The starting design was a nanobody modelled against cerato-platanin, a protein from fungi of the order Polyporales.

Target: MRSSTFASVAALLAFPVVHGQDMGTPMNVSVSFDQTYDNPNNSMDLVACSDGINGLITRNGWTTFGQASGFPNIGGSFAVAGFDSPNCGTCWQLSFAATNKTLNVLAIDVAPLGFNIALEAMNVLTNNASVDLGRVEMTAVQVDATGCEQGGVKKLPPSVHG

Starting nanobody: QVQLVESGGGLVRPGGSLRLSCAASGSIFSILAMGWYRQAPGKQRELVARISPTGYTRYADSVKGRFTISRDNAKNAVYLQMNSLKPEDTAVYYCNAIILNADKGEYWGQGTQVTVSS

Backbone model:
């Protein structure tokens, strides 16, 4: 059953959790970069997924970007419609056809046009051409949240006031 | 072009009260969060209180029970009621907002002085 159109609803219906590479329907998205996501010391107060029941400060105690799972592969997603979105913390696999590269990115913020991600993350996808390219089309598919855990727990940057 | 305009600062005796106001004006699609920060001379800027569009609040430990943040979504305004003021509350208070237009941005007011002294 392709629940991609119902992915958010399926989570509310208590369906069994599927691990690993459970993928939704691929969709075309616009992707840009924002270097604020590259700074591990930036406060989670800057993003839509900060406070609230679904916020990542509330759920996980992540007060800085460096604490977020998968940092620096984080950013804004169209799936996060606003503050405290139920889609906060969802994991998205981005694929860039021109380079045949893929990368999983954690959604922590709004990005109405598609995705707006750390420059370092976009550079993985573009072979370091992101500044020259600016904004490009990619394919996005939601994957299981475990897909964004590989980098985010390695080390915590030094604390700063937030 | 978005502007945040604060008002309500001033001089007050210990134990007194002040109410700060801040309104966001300009072209605004939505406001994700509003709040108040403060900075005393020689110190780093610190969070005082934040409020979401749905009323979820967070306070610095040093002001809990004495300060109350509220917002008026129709006016794009945020308020800080400061009661039982202490000399250590003396600072410049800054309005902050996280605002979504075409892109997301962080905006700051120019600050309003609060002085608590005999």
């Amino acid at each position: 059953m392709r629940s991609s159109t119902f992915a958010s609803v399926a989570a509310l219906l208590a369906f069994p959790v599927v691990h690993g590479q459970d993928m939704g329907t691929p969709m075309n998205v616009s992707v840009s970069f924002d270097q604020t996501y590259d700074n591990p010391n930036n406060s989670m107060d800057l993003v839509a997924c900060s406070d609230g029941i679904n916020g990542l400060i509330t759920r996980n105690g992540w007060t800085t970007f460096g604490q977020a799972s998968g940092f620096p592969n984080i950013g804004g997603s169209f799936a996060v419609a606003g503050f405290d979105s139920p889609n906060c913390g969802t994991c998205w696999q981005l694929s860039f056809a021109a380079t045949n590269k893929t990368l999983n990115v954690l959604a922590i913020d709004v990005a109405p046009l598609g995705f707006n991600i750390a420059l370092e993350a976009m550079n993985v996808l573009t072979n370091n051409a992101s500044v020259d390219l600016g904004r490009v089309e990619m394919t996005a598919v939601q994957v299981d949240a475990t897909g964004c855990e590989q980098g985010g727990v390695k080390k915590l940057p030094p604390s700063v006031h937030g | 072009q978005v502007q945040l305009v604060e008002s309500g600062g001033g001089l007050v005796r210990p134990g007194g009260s002040l109410r700060l106001s801040c309104a966001a004006s300009g072209s605004i699609f939505s406001i994700l969060a509003m709040g108040w920060y403060r900075q005393a001379p020689g110190k780093q800027r610190e969070l005082v209180a934040r409020i979401s569009p749905t009323g979820y609040t967070r306070y610095a430990d040093s002001v809990k029970g004495r300060f109350t943040i509220s917002r008026d979504n129709a006016k794009n305004a945020v308020y800080l009621q400061m009661n039982s003021l202490k000399p250590e509350d003396t600072a410049v208070y800054y309005c902050n907002a996280i605002i979504l237009n075409a892109d997301k941005g962080e905006y700051w007011g120019q600050g309003t002085q609060v002085t608590v002294s005999s």

Residues are numbered sequentially along each chain, without an antibody numbering scheme. All structures and effects on binding were computational judgements, drawn from how a structure prediction model rated the interface, and none was measured.

The nanobody sat on the target through two loops. In CDR2, Arg50 and Arg58 formed salt bridges with target Asp45 and Asp51, Ser52 and Pro53 lay against target Phe83, and Tyr56 covered target Asp51 and Gly52. In CDR3, Ile98 and Glu106 rested on target Leu46, while Lys104 paired with target Asp109. Each candidate was compared with the template, the best design up to that point.

## Candidate 1

Ser52 to Asn and Tyr56 to Leu altered the CDR2 contacts with target Phe83, Asp51 and Gly52, while Leu100 to Asn replaced a residue that grazed target Val110. Predicted binding was reduced, and the model found no reliable pose. Losing both an aromatic ring and a hydrophobic CDR3 side chain may have weakened packing.

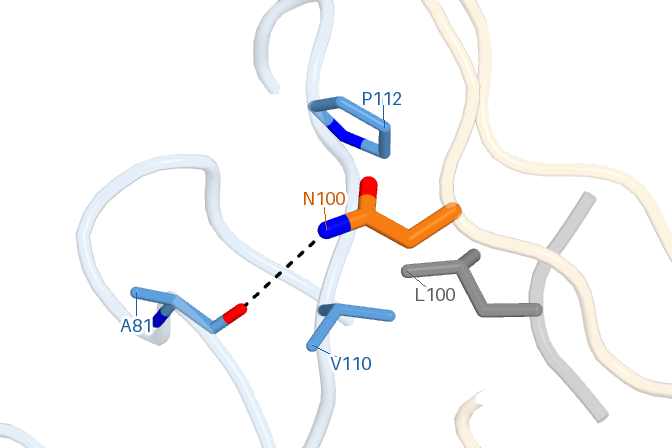
Leu100 to Asn near target Ala81, Val110 and Pro112, with the old side chain gray, the new one orange and target residues blue. These views use one predicted model apiece and draw its polar contacts as dashes; the description keeps to bonds found in a majority of the models.

## Candidate 2

Ser52 to Lys and Tyr56 to Phe changed the same CDR2 contacts, and Arg58 to Glu reversed a charge paired with target Asp45 and Asp51. Predicted binding fell sharply, with no dependable placement. Glutamate would probably have been repelled by both aspartates.

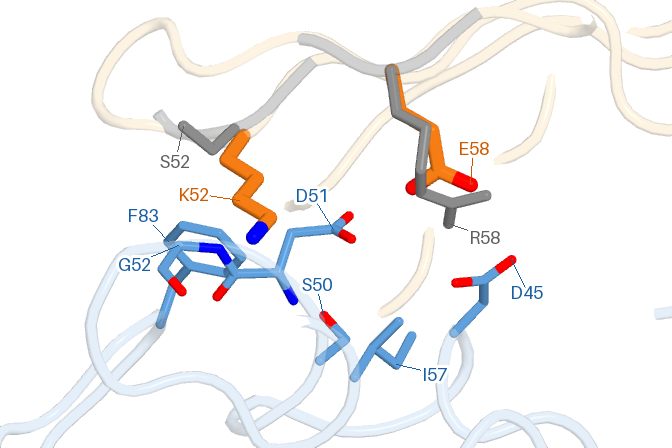
Arg58 to Glu and Ser52 to Lys near target Asp45, Asp51 and Phe83.

## Candidate 3

Ser52 to Lys, beside target Phe83, was combined with Ile98 to Pro and Glu106 to Arg, at two residues resting on target Leu46. The result was a large reduction in predicted binding and an uncertain pose. Proline restricts the backbone and may have distorted the base of CDR3.

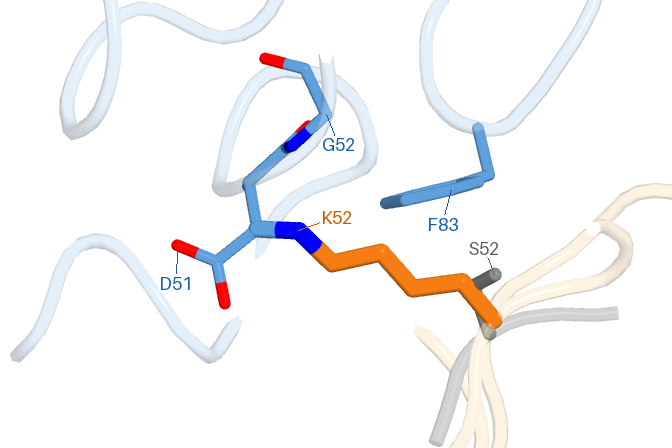
Ser52 to Lys beside target Asp51, Gly52 and Phe83.

## Candidate 4

Tyr56 to Trp enlarged the ring over target Asp51 and Gly52, while Ile31 to Phe and Gly105 to Asn changed residues without steady target contacts. Predicted binding was greatly reduced, and no convincing complex emerged. The larger ring may have fitted poorly, although changes in loop shape were also possible.

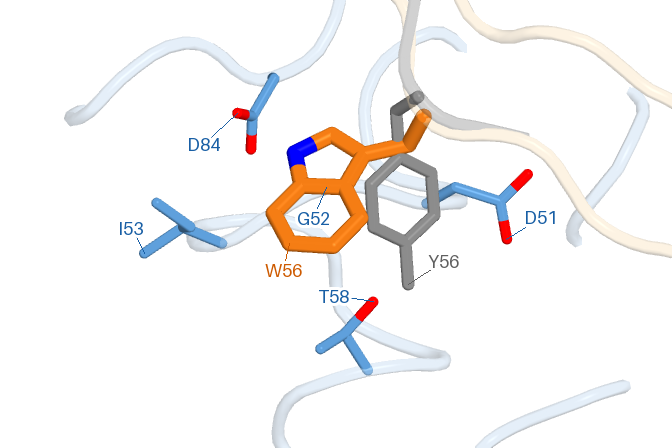
Tyr56 to Trp near target Asp51, Gly52 and Asp84.

## Candidate 5

Arg50 to Glu removed salt bridges to target Asp45 and Asp51 and a hydrogen bond to the Asp45 backbone. Leu32 to Phe and Leu100 to Val changed light contacts, the first with target Ala48 and Phe83, the second with target Val110. Predicted binding dropped steeply, leaving the pose unresolved. With no new positive charge to replace Arg50, the acidic patch was probably poorly matched.

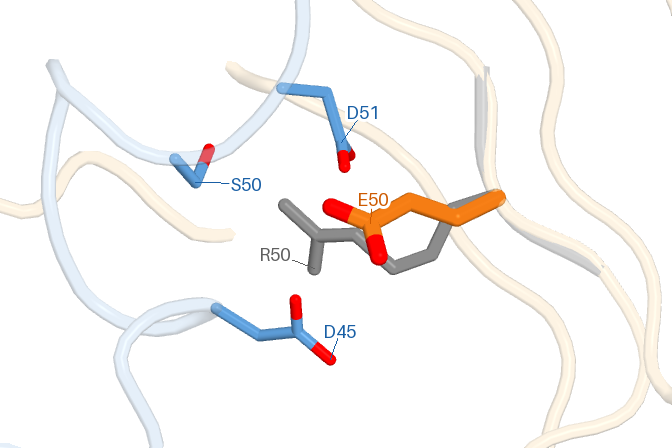
Arg50 to Glu facing target Asp45, Ser50 and Asp51.

## Candidate 6

Ser52 to Asp, Ile98 to Pro and Leu100 to Val replaced residues touching target Phe83, Leu46 and, lightly, Val110, respectively. This candidate had much lower predicted binding and could not be placed reliably. An added acid near target Asp51 and a proline in CDR3 were both plausible causes.

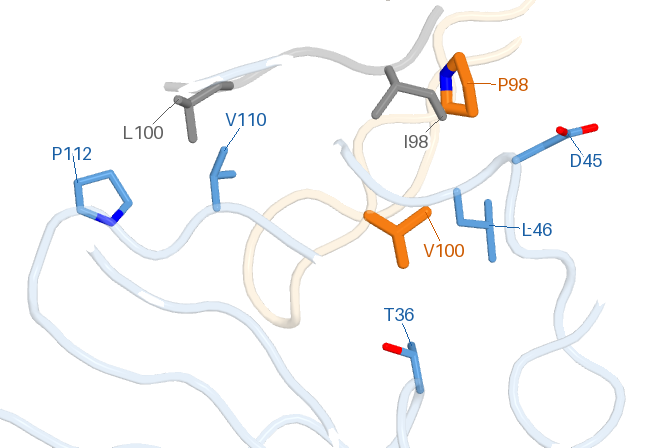
Leu100 to Val and Ile98 to Pro near target Leu46, Val110 and Pro112.

## Candidate 7

Tyr56 to Trp, over target Asp51 and Gly52, came with Ile99 to Ser, which had no steady contact, and Ala102 to Pro, which brushed target Pro112. Predicted binding was strongly reduced, with no trustworthy pose. Both Trp56 candidates had now fared badly, though neither tested that mutation alone.

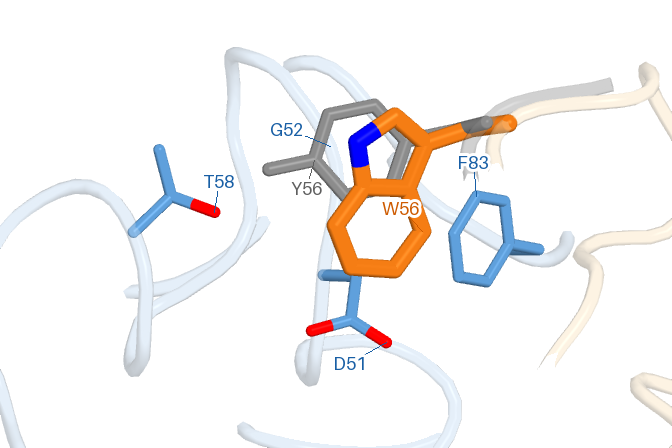
Tyr56 to Trp near target Asp51, Gly52 and Phe83.

## Candidate 8

Arg50 to Phe removed the charge facing target Asp45 and Asp51, and Tyr56 to His shrank the ring over target Asp51 and Gly52. Lys104 to Asn replaced a residue bonded to target Asp109 and the Leu46 backbone. A large loss of predicted binding followed, and the pose was indeterminate. Giving up two positive charges without replacement was the likely reason.

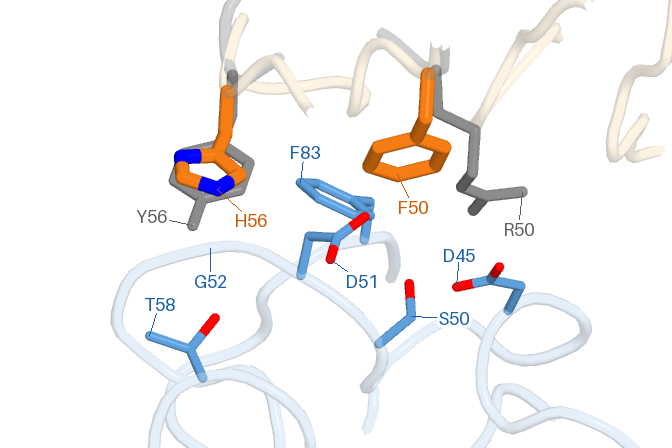
Arg50 to Phe and Tyr56 to His near target Asp45, Asp51 and Gly52.

## Candidate 9

Arg58 to Lys kept the charge facing target Asp45 and Asp51. Ile98 to Val shortened a side chain on target Leu46, and Ala102 to Ile enlarged one that skimmed target Pro112. Predicted binding was greatly reduced, again without a settled pose. Charge alone may have been insufficient, since arginine's broad guanidinium group bridges two carboxylates more readily than lysine's amine.

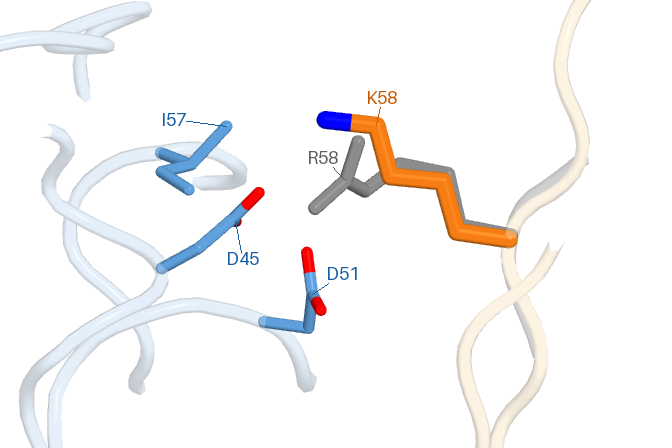
Arg58 to Lys near target Asp45, Asp51 and Ile57.

## Candidate 10

Ala33 to Arg lengthened a CDR1 residue that had no steady contact. It came with Ser52 to Asn, against target Phe83, and Leu100 to Val, at the edge of target Val110. Predicted binding was improved, and this became the template.

Arg33 formed a salt bridge with target Asp51, hydrogen-bonded to target Ser50 and the Asp45 backbone, and lay against target Phe83. Val100 packed on target Ala48 and Phe83, while Asn52 made only glancing contacts and Ile98 left target Leu46. Asn52 and Val100 had each appeared in rejected candidates, so Arg33, which could supply both charge and hydrogen bonds, was the likeliest contributor, although it was not tested alone.

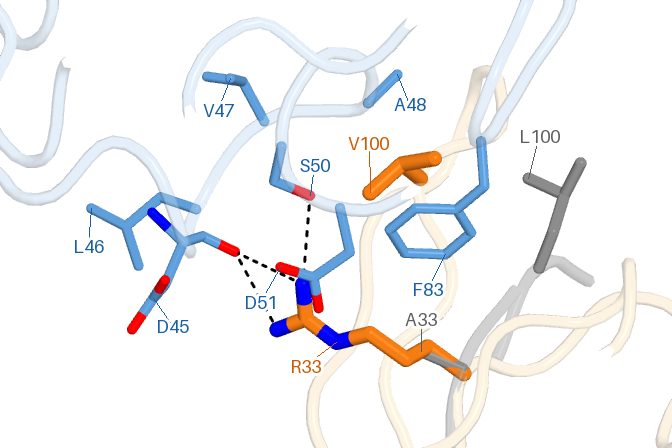
Leu100 to Val and Ala33 to Arg near target Asp45, Ala48, Ser50, Asp51 and Phe83.

## Candidate 11

Arg50 to Asp reversed a charge paired with target Asp45 and Asp51. Tyr56 to His changed the ring over target Asp51 and Gly52, and Val100 to Tyr enlarged the residue on target Ala48 and Phe83. Predicted binding was greatly improved, and all three mutations were carried forward.

The pose shifted. Tyr100 spread across target Leu46, Val47, Ala48 and Phe83 and hydrogen-bonded to the Asp45 backbone. Asn52 gained a hydrogen bond to target Asp51 and, with Thr54, packed on target Phe83. His56 had no steady contact, Arg58 lost its salt bridge to target Asp51, and Arg33 lost its contacts with target Phe83 and the Asp45 backbone.

The broad tyrosine ring plausibly outweighed these losses. Asp50 sat close to the like charge of target Asp45, but unlike Glu50 in candidate 5 it had Arg33 to help serve the acidic patch, which may explain why it was tolerated.

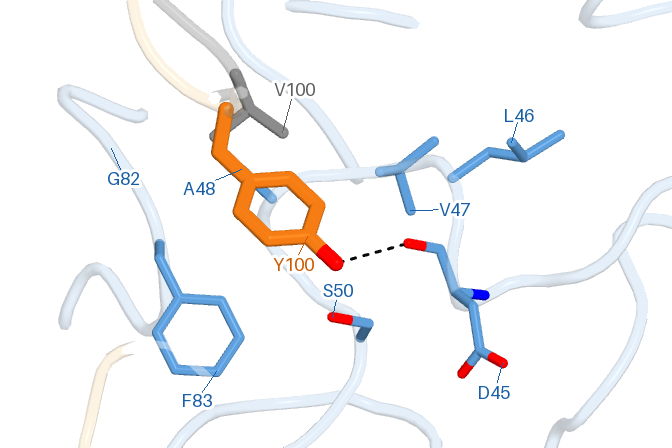
Val100 to Tyr against target Asp45, Leu46, Val47, Ala48 and Phe83.

## Candidate 12

Asn52 to Gln lengthened a residue that hydrogen-bonded to target Asp51 and lay on Phe83. Leu32 to Asn and Gly105 to Ala changed positions without steady contacts. Predicted binding improved, giving a new template.

Gln52 stayed on target Phe83, Ala105 brushed target Leu46, and Asn32 made no steady contact. His56 took over the hydrogen bond to target Asp51 and also reached Phe83, while Arg33 regained the target Asp45 backbone. Tyr100 lost its bond to that backbone, and Pro53 and Thr54 left target Phe83. The gain may have come from this rearrangement, but the contacts did not single out a mutation.

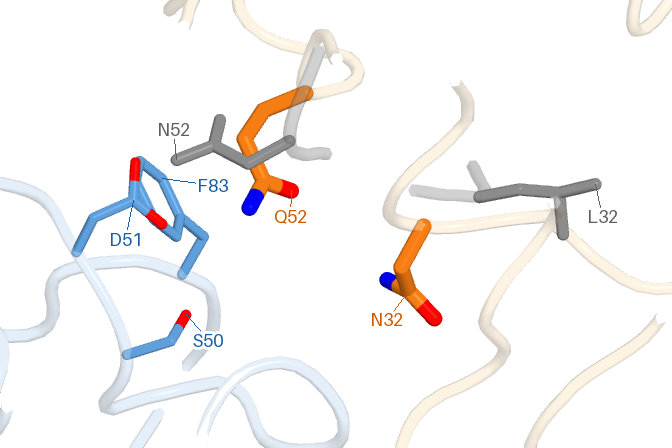
Asn52 to Gln and Leu32 to Asn, with target Ser50, Asp51 and Phe83.

## Candidate 13

Arg33 to Asn and Arg58 to His replaced both arginines serving the patch of target Asp45, Ser50 and Asp51. Ala105 to Val enlarged a slight contact with target Leu46. Predicted binding was heavily reduced, and no pose could be trusted. The shorter, largely neutral replacements probably left Asp50 facing the target's acids uncompensated.

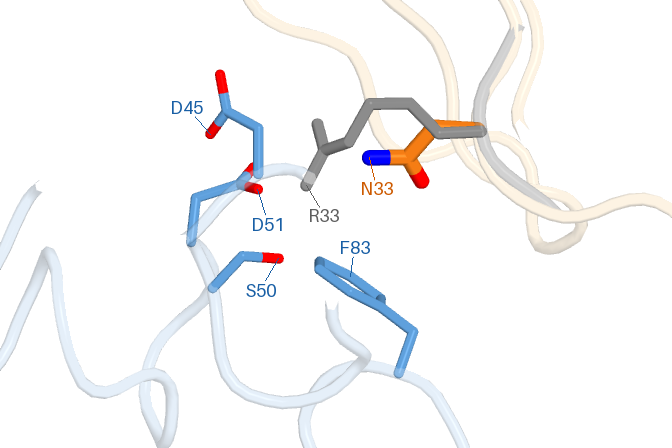
Arg33 to Asn near target Asp45, Ser50, Asp51 and Phe83.

## Candidate 14

Arg33 to Phe and Arg58 to Glu removed the same arginines from the acidic patch, and Thr54 to Val altered a faint contact with target Phe83. Predicted binding fell greatly. The nanobody adopted a different pose, with Phe33 on target Ser32, Leu113 and Arg135, Val54 on target Phe33, and Glu58 just reaching target Arg135. The move suggested that the arginines had helped hold it at the original site.

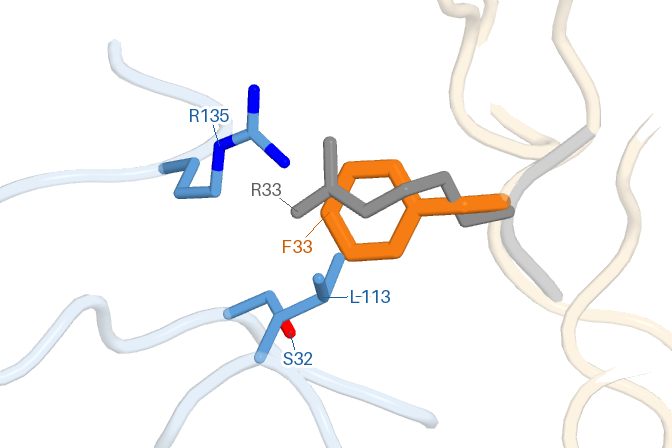
Arg33 to Phe with target Ser32, Leu113 and Arg135.

## Candidate 15

Gln52 to Ile changed a contact with target Phe83, and Ile98 to Leu reshaped one with target Asp45 and Leu46. Tyr100 to Glu replaced the ring on target Leu46, Val47 and Ala48. Predicted binding was far lower, with no credible pose. A carboxylate was probably ill suited to this nonpolar stretch next to target Asp45.

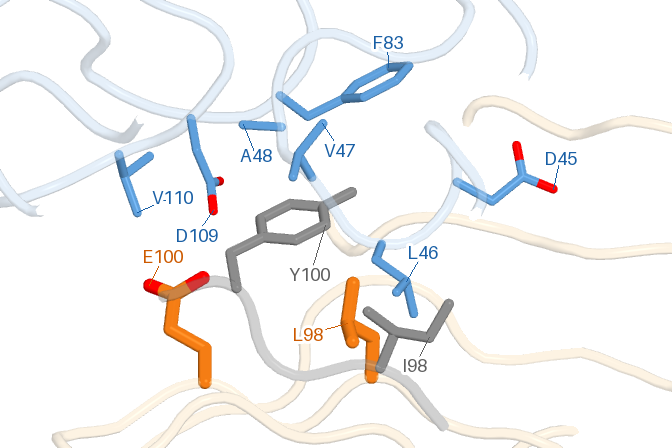
Tyr100 to Glu and Ile98 to Leu near target Asp45, Leu46, Val47 and Ala48.

## Candidate 16

Gln52 to Ser and His56 to Tyr restored two starting residues, where both had touched target Phe83 and His56 had bonded to target Asp51. Asn101 to Thr replaced a residue that packed on target Val110 and Ala111 and hydrogen-bonded to target Asn116 and, through a backbone bond, Asp109. Predicted binding was greatly reduced.

The pose shifted, and Thr101 only grazed target Pro112. Ser52 kept target Phe83 and Tyr56 returned to target Asp51 and Gly52, but Arg33 lost both hydrogen bonds. Phe29 gained packing on target Val110 and Pro112, and Asn32 bonded to the target Val47 backbone, yet these apparently did not make up for the lost polar contacts.

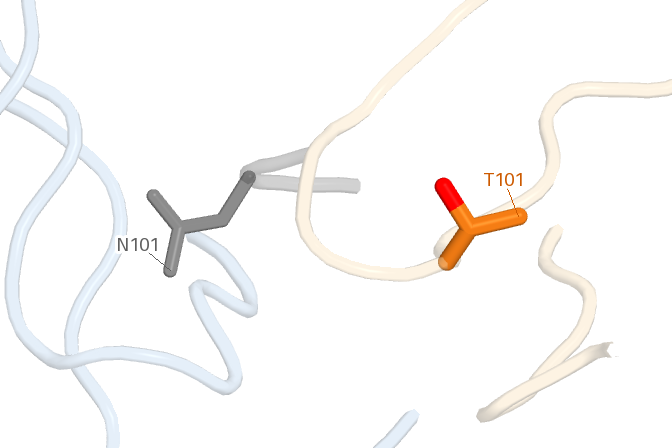
Asn101 to Thr, with no target residue close enough to be drawn.

## What the target favors

Candidate 12 was the best design overall, with a confidently modelled interface and predicted binding far above that of the start. It carried Asn32, Arg33, Asp50, Gln52, His56, Tyr100 and Ala105.

Final nanobody: QVQLVESGGGLVRPGGSLRLSCAASGSIFSINRMGWYRQAPGKQRELVADIQPTGHTRYADSVKGRFTISRDNAKNAVYLQMNSLKPEDTAVYYCNAIIYNADKAEYWGQGTQVTVSS

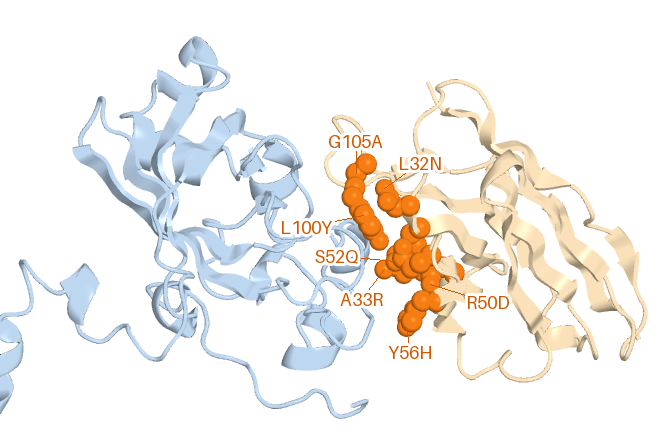
The final complex, with the target pale blue, the nanobody pale orange and the mutated side chains as orange spheres.

Because mutations always came in threes, the preferences at single positions remain inferences. The predictions favored arginines at nanobody positions 33 and 58 to meet the acidic patch of target Asp45 and Asp51. They favored a broad aromatic side chain, Tyr100, over target Leu46 to Ala48, with Ile98 and Glu106 also resting on target Leu46. Gln52 and His56 covered target Phe83, the histidine adding a hydrogen bond to target Asp51, and the small amide Asn101 linked CDR3 to target Asp109 through Ala111 and to Asn116.

The predictions disfavored stripping positive charge from the acidic patch without replacement, and Asp50 is best read as tolerated alongside Arg33. Candidates with an acid at nanobody position 58 or 100, tryptophan at 56, lysine at 52 or proline in CDR3 all had much lower predicted binding.